Client: This site on 5-hydroxyisourate hydrolase mixes exposed strand backbone, which needs hydrogen-bond partners, with greasy leucines, histidines and charged side chains. How can a small helical binder satisfy them all?

The target is: MGSEAKHDPKTATLSSHVLDTSLGTPGKALSMKLFVQNEDGSYKALSSHKTNSDGRVKGFPTLVAGVYKLVFDTDGYYKAMNTECFYPECSVVFRTKLGEHYHVPLLVSPFGYTTYRGS

The starting 68-residue minibinder is: HMSLEEVFLERMRRDPGYRARVIETLRGWAEEPGEAPIMRMVLENVRELSPEDRRFLEEAVARLEAMR

The predicted pose of the binder on its target:
């Protein structure tokens, strides 16, 4: 619909992007999966996404408070460019609280990655 | 020995073409408040920025941090 409340006190929201630091450009068409942690510590798949031409994912589901994991398919990404990547995948595990927005990006090269909480 | 961030910043300093591409990417991200930390990292660590790019980052960081 039209505008929405930015920070619904009953949910958390998520955004992400990928910067390919080996090229200095957005990590375009990079696949990732979002998981939620169960009580026993295992992970349940929630959704799959792919970065757009700007290196961003729009349309993550709204979340509740919990522990989540984003898994970035860095091997598939670099393989499409005929580049060998040390990481079969890169993952970020993070916690959420209700009423907050989380920007969880990836800076990646074939030999390293880092992330930070943007918001 | 060097972190990804250190390698990234070193290349931003030494390689004008790489620097231009990263700045162009950051311009495309300038409406997301969560991008302020990477913009601030570049602003604080890359003295080789042109005056125009430095001004862009300064203005973007100020605006985005005010939105958070």
């Amino acid at each position: 619909m039209g505008s929405e409340a930015k920070h619904d006190p009953k949910t958390a929201t998520l955004s992400s992007h990928v910067l390919d630091t080996s090229l200095g450009t957005p990590g375009k068409a990079l696949s990732m999966k979002l998981f939620v942690q169960n009580e026993d510590g295992s992970y349940k798949a929630l959704s799959s996404h792919k970065t757009n031409s700007d290196g961003r994912v729009k349309g993550f589901p709204t979340l509740v408070a919990g522990v989540y994991k984003l898994v970035f398919d860095t091997d598939g990404y670099y393989k499409a460019m005929n580049t060998e990547c040390f990481y079969p995948e890169c993952s970020v595990v993070f916690r959420t609280k209700l009423g907050e927005h989380y920007h969880v990006p990836l800076l990646v090269s074939p030999f390293g990655y880092t992330t930070y909480r943007g918001s | 020995h060097m972190s990804l961030e250190e390698v990234f910043l070193e290349r931003m300093r030494r390689d004008p073409g790489y620097r231009a591409r990263v700045i162009e990417t950051l311009r495309g991200w300038a409406e997301e408040p969560g991008e302020a930390p990477i913009m601030r990292m570049v602003l604080e660590n890359v003295r080789e920025l042109s005056p125009e790019d430095r001004r862009f980052l300064e203005e973007a960081v100020a605006r985005l941090e005010a939105m958070r």

Consultant: Every structure and outcome here is a computed prediction, not a measurement. Each step mutates the binder's parent sequence, meaning the best design so far, and is judged against it.

Client: The first step changes isoleucine 38, which rests against target Leu107, to leucine. Does that weaken the interaction?

Consultant: No, the predicted interaction tightens, and Leu38 enters the parent sequence. It still touches Leu107, so the contacts don't explain the gain; perhaps leucine's shape suits this helix better.

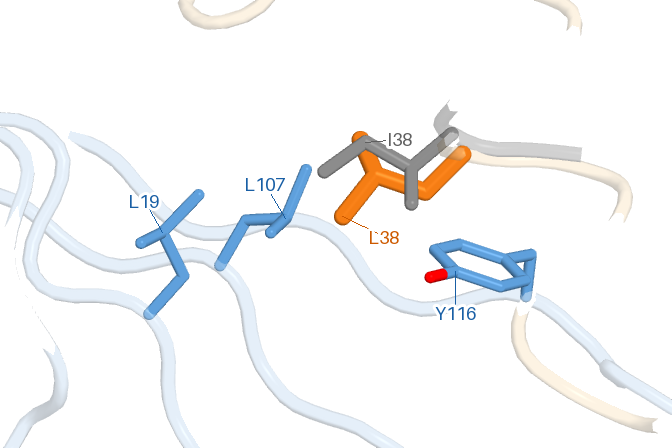
Isoleucine 38 to leucine near target Leu107 and Tyr116, with the old side chain gray, the new one orange and target residues blue. Dashes in these pictures mark polar contacts in a single prediction; the text counts only contacts that most of the models share.

Client: Next come tryptophan 29 to tyrosine and leucine 38 to tryptophan. Trp29 touches target His17, Val18, Leu19 and Arg56 and hydrogen-bonds to Asp54's backbone; Leu38 meets target Leu107. Would this variant improve our hit?

Consultant: No, a large predicted setback, so the parent sequence stays. No reliable binding arrangement emerges. Lost packing at 29 or crowding at 38 could be responsible.

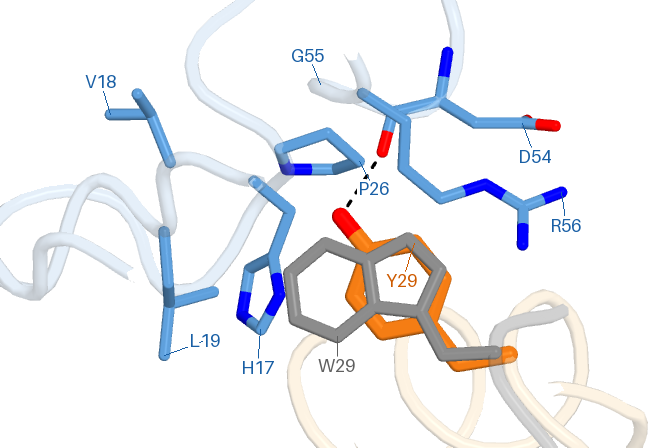
Tryptophan 29 to tyrosine near target His17, Leu19, Asp54 and Arg56.

Client: Take arginine 21 to glutamine with leucine 38 to isoleucine, beside target Leu107. Arg21 hydrogen-bonds to target Leu23's backbone and touches target Thr25. Will this bind worse?

Consultant: Yes, it is expected to, and is dropped. Gln21 touches target Gly24 and Thr25 without the Leu23 bond, although binder Thr25 gains a bond to Gly24's backbone. Ile38 still meets Leu107 but undoes an earlier gain, so either mutation may contribute.

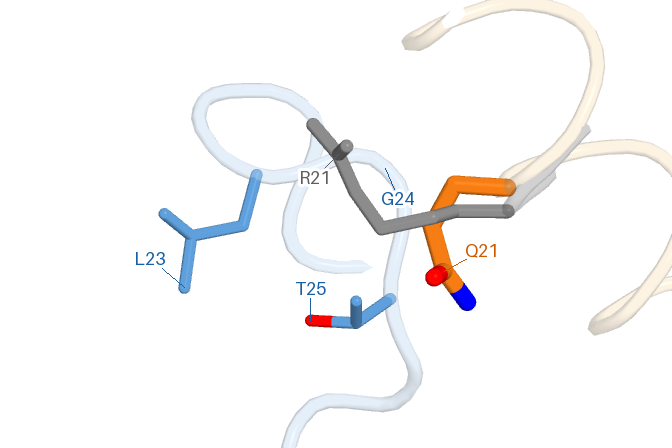
Arginine 21 to glutamine beside target Leu23, Gly24 and Thr25.

Client: Does tryptophan 29 to methionine alone, replacing the ring that covers target His17 through Leu19, weaken the interaction?

Consultant: Yes, the modelled interaction weakens, so Trp29 stays. Met29 reaches only His17. Its slimmer side chain covers less surface and cannot donate the hydrogen bond to target Asp54, which probably matters in this parent sequence.

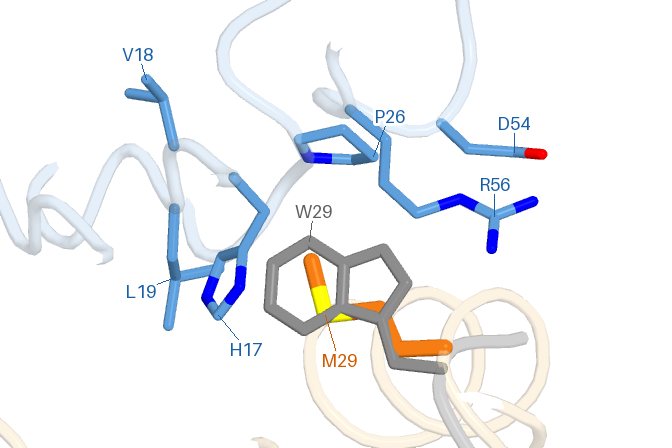
Tryptophan 29 to methionine near target His17, Val18, Leu19 and Asp54.

Client: Binder Thr25 touches target Pro26, while Pro37 meets target Tyr116 and Gly118. Would threonine 25 to asparagine plus proline 37 to methionine be an improvement?

Consultant: No, a predicted setback, and neither is kept. Asn25 retains Pro26, but Met37 retains only Tyr116. Other contacts shift, with binder Leu38 leaving target Leu107, suggesting that the pair disturbs how the helices sit.

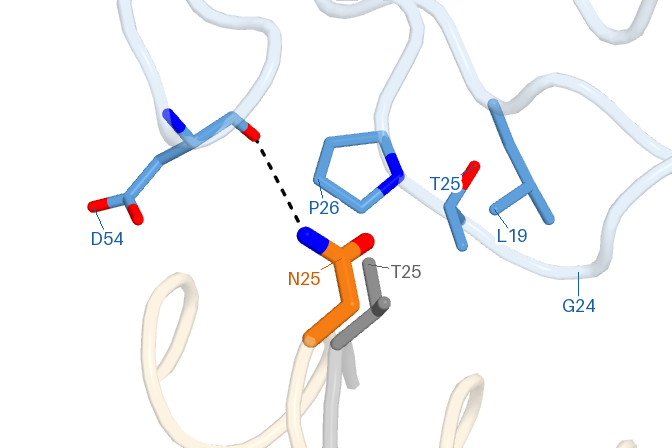
Threonine 25 to asparagine near target Gly24, Thr25 and Pro26.

Client: Binder Val7 has no steady target contact. Is the valine 7 to leucine variant going to bind worse?

Consultant: No, about equally in the prediction, and Val7 stays. Leu7 reaches target Phe111, but that extra hydrophobic contact apparently adds little.

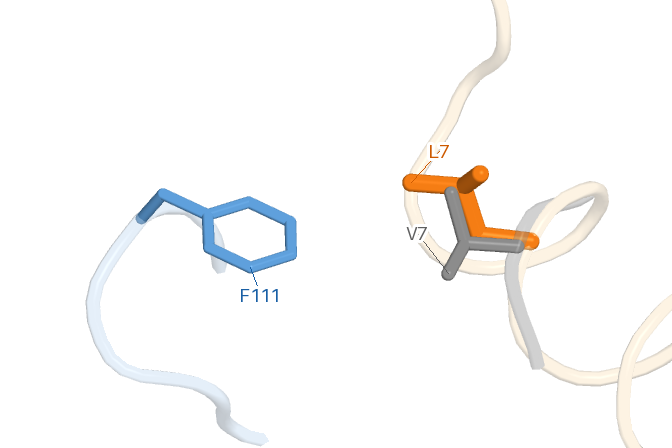
Valine 7 to leucine beside target Phe111.

Client: Now combine tryptophan 29 to methionine, glutamate 35 to asparagine and leucine 38 to isoleucine. Trp29 covers the target's His17 patch, Glu35 hydrogen-bonds to target His17 and His103, and Leu38 touches target Leu107. Does the interaction weaken?

Consultant: No, it is predicted to tighten, and all three join the parent sequence. Met29 touches His17, Asn35 bonds to both histidines, and Ile38 meets Leu107. Binder Thr25 gains contacts with target Leu19 and Thr25 and a bond to Gly24's backbone. Met29 and Ile38 each fare worse in isolation, so a shorter, neutral partner for the histidines plausibly helps, though Asn35 is not tested alone.

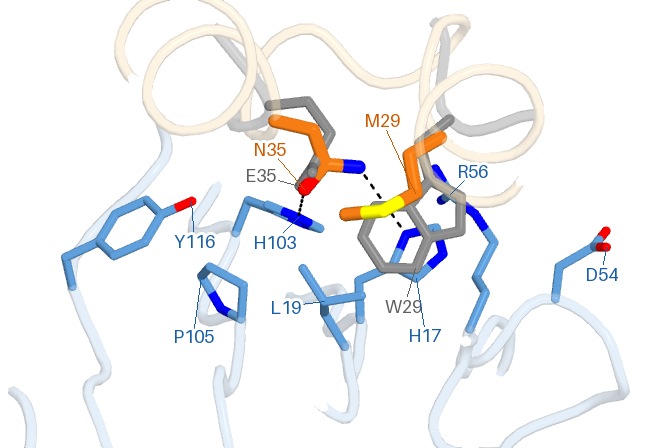
Tryptophan 29 to methionine and glutamate 35 to asparagine near target His17 and His103.

Client: Leu4 nestles against target Leu107, Gly112 and Tyr113. Tyr18 lies along target Thr21, Leu23 and Gly24, bonding to Thr21's backbone. Would leucine 4 to tyrosine with tyrosine 18 to lysine improve our hit?

Consultant: No, a large computed setback, with no dependable placement of the binder, so both are discarded. Tyrosine may crowd position 4, and lysine lacks the flat ring that lay along the target at 18.

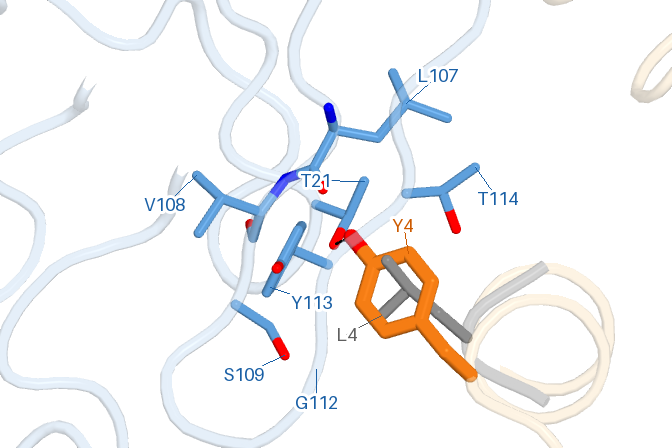
Leucine 4 to tyrosine near target Leu107, Gly112 and Tyr113.

Client: Pro33 only grazes target Gly118. Will proline 33 to histidine make binding worse?

Consultant: Yes, predicted binding is far worse, so Pro33 stays. His33 touches target Ser119, which doesn't explain the loss. Proline's rigidity may help set the start of the third helix.

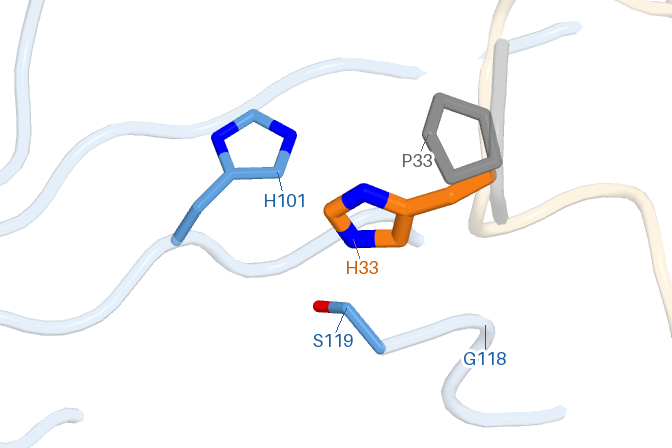
Proline 33 to histidine near target His101, Gly118 and Ser119.

Client: Phe8 touches target Leu19 and Thr21, while Glu31, in a binder loop, has no steady partner. Does phenylalanine 8 to leucine with glutamate 31 to aspartate weaken the interaction?

Consultant: No, the modelled interaction tightens, and both carry forward. Asp31 forms a salt bridge with target Arg56. Leu8 keeps Thr21, and binder Leu4 gains target Thr21 and Val108, though Ile38 leaves target Leu107. Charge pairing, a better-seated first helix or both could explain it.

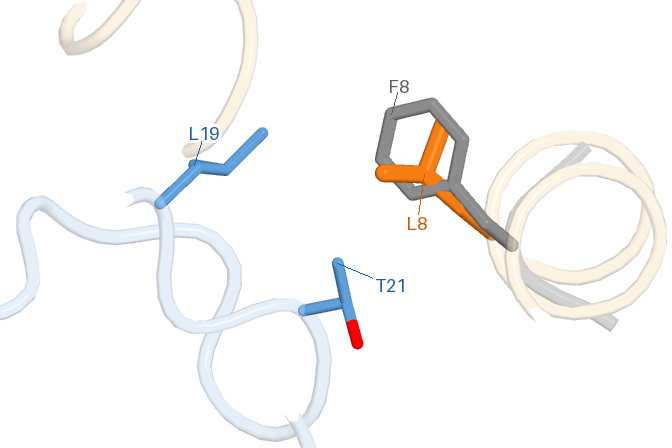
Phenylalanine 8 to leucine beside target Leu19 and Thr21.

Client: Arg21 bonds to target Leu23's backbone, and Pro37 rests on target Tyr116. Would arginine 21 to tryptophan with proline 37 to tyrosine improve on the parent sequence?

Consultant: No, the prediction is a large setback, and neither is adopted. The binding arrangement becomes uncertain. Two bulky rings may be hard to accommodate, and arginine's backbone bond may be missed.

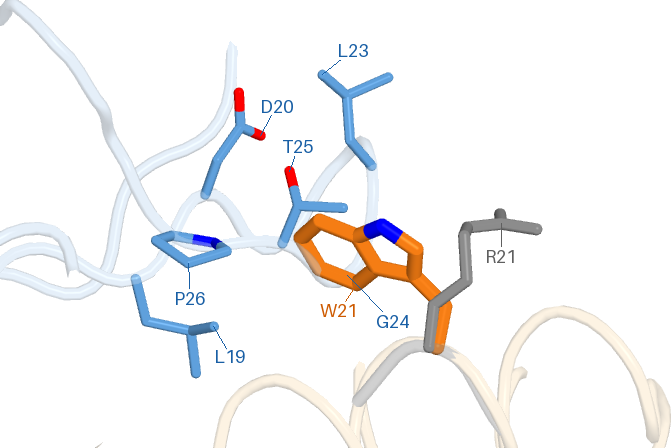
Arginine 21 to tryptophan, laid onto the earlier design's pose, near target Leu23, Gly24 and Thr25.

Client: Consider leucine 4 to phenylalanine and methionine 29 to tryptophan. Leu4 sits among target Thr21, Leu107, Val108, Gly112 and Tyr113; Met29 touches target His17. Will this bind worse?

Consultant: Yes, far worse by prediction, so the parent sequence stands. Yet Phe4 adds target Thr114, and Trp29 regains target Val18, Leu19 and the Asp54 backbone bond. The contacts don't account for the loss; the larger rings may strain the fit.

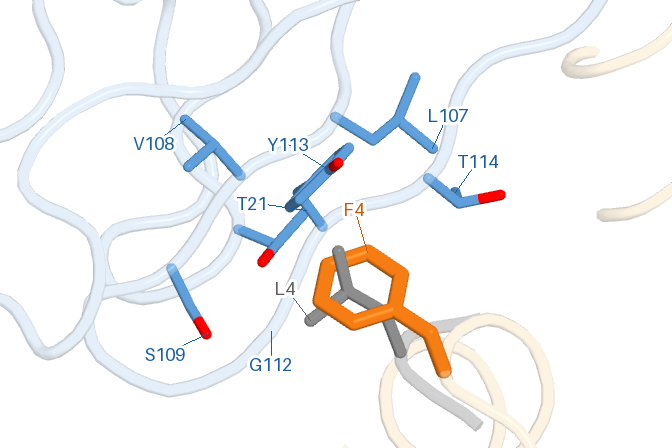
Leucine 4 to phenylalanine near target Leu107, Tyr113 and Thr114.

Client: Val7 still lacks a steady target partner. Does valine 7 to leucine weaken the interaction in this parent sequence?

Consultant: No, the predicted interaction is essentially unaffected, and Val7 remains. Leu7 just brushes target Phe111, as might be expected at the interface's edge.

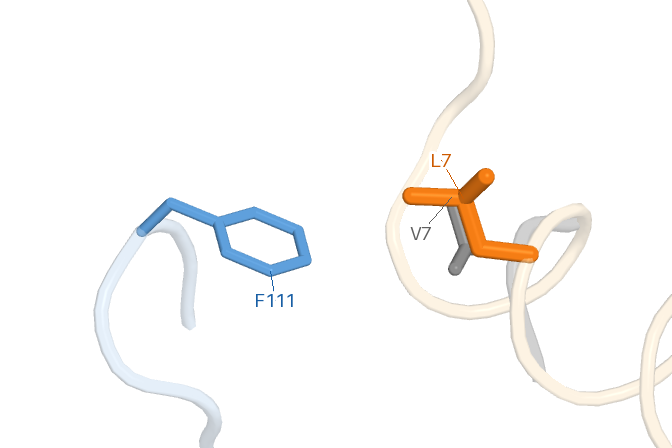
Valine 7 to leucine near target Phe111.

Client: Gly34 lightly touches target His103, Tyr116 and Gly118. Would glycine 34 to tyrosine improve our hit?

Consultant: No, a large modelled setback, so glycine stays. Tyr34 contacts target His101, His103, Gly118 and Ser119, and binder Ile38 regains target Leu107. Despite those contacts, the ring may hinder a close approach that glycine permits.

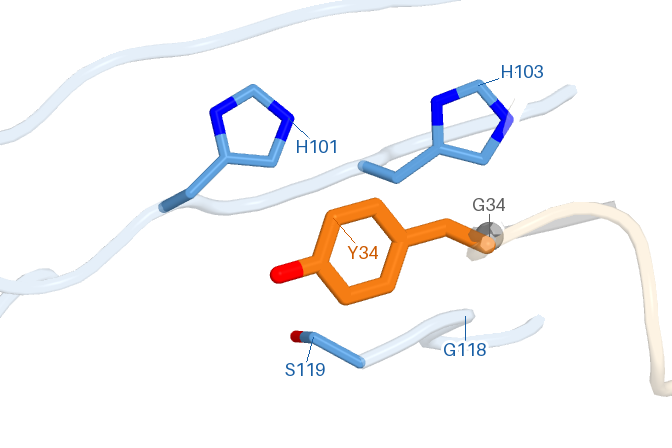
Glycine 34 to tyrosine among target His101, His103, Gly118 and Ser119.

Client: This step combines glutamate 5 to proline, valine 7 to leucine and arginine 47 to glutamate. Of the old residues, only Glu5 steadily touches the target, at Thr114. Is binding going to be worse?

Consultant: No, it is computed to be about equal, and none is kept. Pro5 retains Thr114, while Leu7 and Glu47 have no steady partners. These positions seem tolerant, even with some contacts shifting elsewhere.

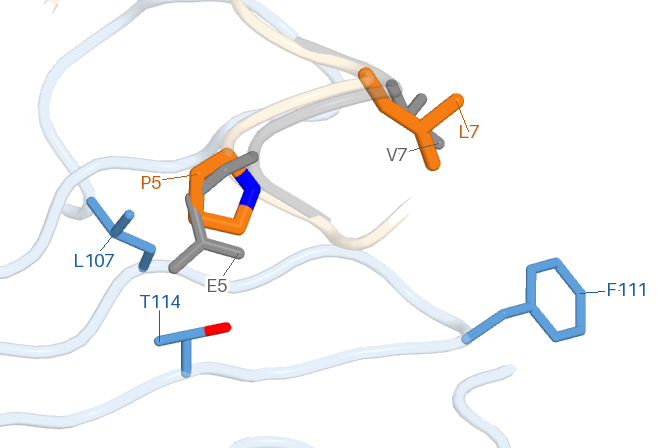
Glutamate 5 to proline and valine 7 to leucine near target Phe111 and Thr114.

Client: What about valine 7 to isoleucine, tyrosine 18 to leucine and arginine 21 to alanine? Val7 has no steady contact, while Tyr18 and Arg21 bond to the target's backbone at Thr21 and Leu23, respectively. Does the interaction weaken?

Consultant: Yes, greatly in the prediction, and the variant is dropped. It has no convincing docked position. Neither Leu18 nor Ala21 can make side-chain hydrogen bonds, a likely cause, though their effects can't be separated.

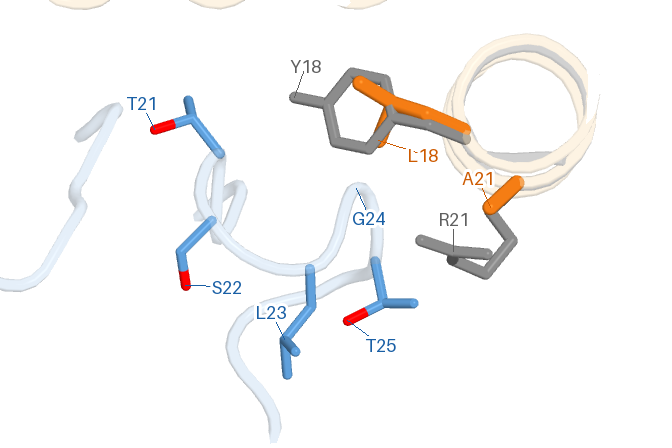
Tyrosine 18 to leucine and arginine 21 to alanine, laid onto the earlier design's pose, beside target Thr21 through Thr25.

Client: Would valine 7 to leucine, leucine 8 to methionine and asparagine 35 to serine together be an improvement? Val7 is unpartnered, Leu8 touches target Thr21, and Asn35 bonds to target His17 and His103.

Consultant: No, a predicted setback, leaving the parent sequence unchanged. Leu7 only skims target Phe111, Met8 target Leu19 and Thr21, and Ser35 the histidines. Serine is probably too short to bridge them, though Met8 may also contribute.

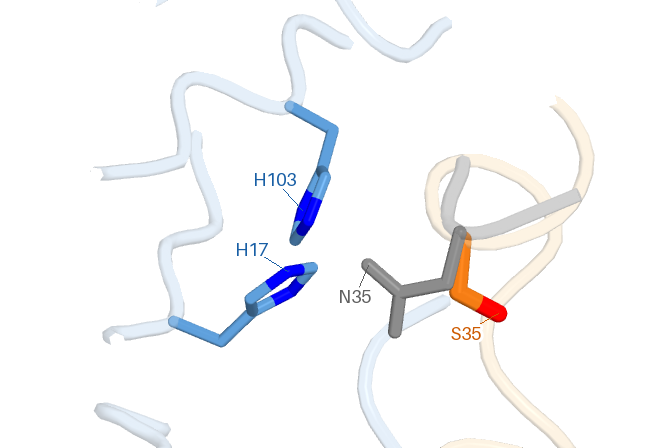
Asparagine 35 to serine beside target His17 and His103.

Client: Leu4 occupies the patch around target Leu107, Leu8 touches target Thr21, and Asp31 pairs with target Arg56. With leucine 4 to phenylalanine, leucine 8 to phenylalanine and aspartate 31 to glutamate, is binding worse?

Consultant: Yes, expected binding is worse, and none is retained. Phe4 adds target Thr114 and Phe8 keeps Thr21, but Glu31 loses the salt bridge. That loss or the added bulk could be the cause.

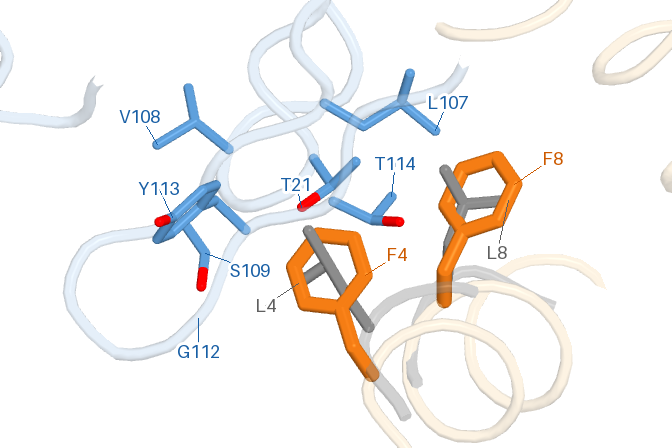
Leucine 4 to phenylalanine and leucine 8 to phenylalanine near target Thr21, Leu107 and Thr114.

Client: Which design comes out best, and what does this target want?

Consultant: The best carries phenylalanine 8 to leucine, tryptophan 29 to methionine, glutamate 31 to aspartate and glutamate 35 to asparagine, with position 38 back at isoleucine. It is predicted to bind far better than the start, with a confidently modelled interface.

Its sequence is: HMSLEEVLLERMRRDPGYRARVIETLRGMADEPGNAPIMRMVLENVRELSPEDRRFLEEAVARLEAMR

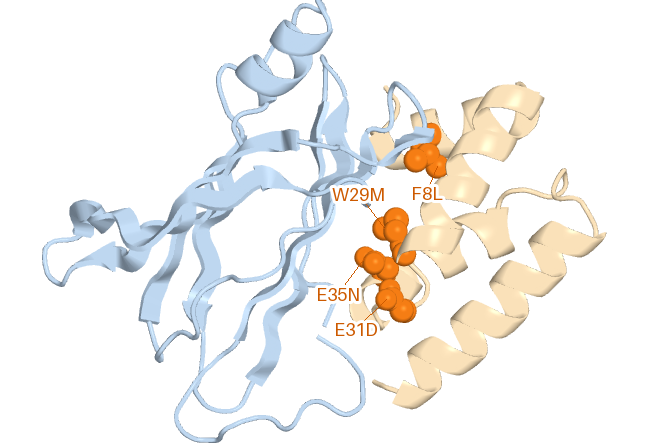
The final complex, with the target pale blue, the binder pale orange and side chains that differ from the start as orange spheres.

Consultant: The predictions favor a binder that hydrogen-bonds to the target's backbone from Thr21 to Gly24, here through binder Arg11, Tyr18, Arg21, Thr25 and the backbone of Val22. Every variant replacing binder Tyr18, Arg21 or Thr25 fares worse, though always alongside other mutations.

They also favor compact polar partners: Asn35 between target His17 and His103, and Asp31 opposite target Arg56. For packing, they prefer medium-sized hydrophobic side chains, with Leu4 against the target's Leu107 patch, Leu8 on target Thr21, and Pro37 and Ile38 on target Tyr116. Met29 on target His17 is favored only with its companion mutations, so a residue's value depends on its neighbors.

Binder positions 5, 7 and 47 tolerate the changes tried. The predictions argue for keeping Pro33 and Gly34, and against adding large rings at 4, 21, 37 or 38, although those rings appear only in combinations. Touching more of this target does not by itself improve predicted binding.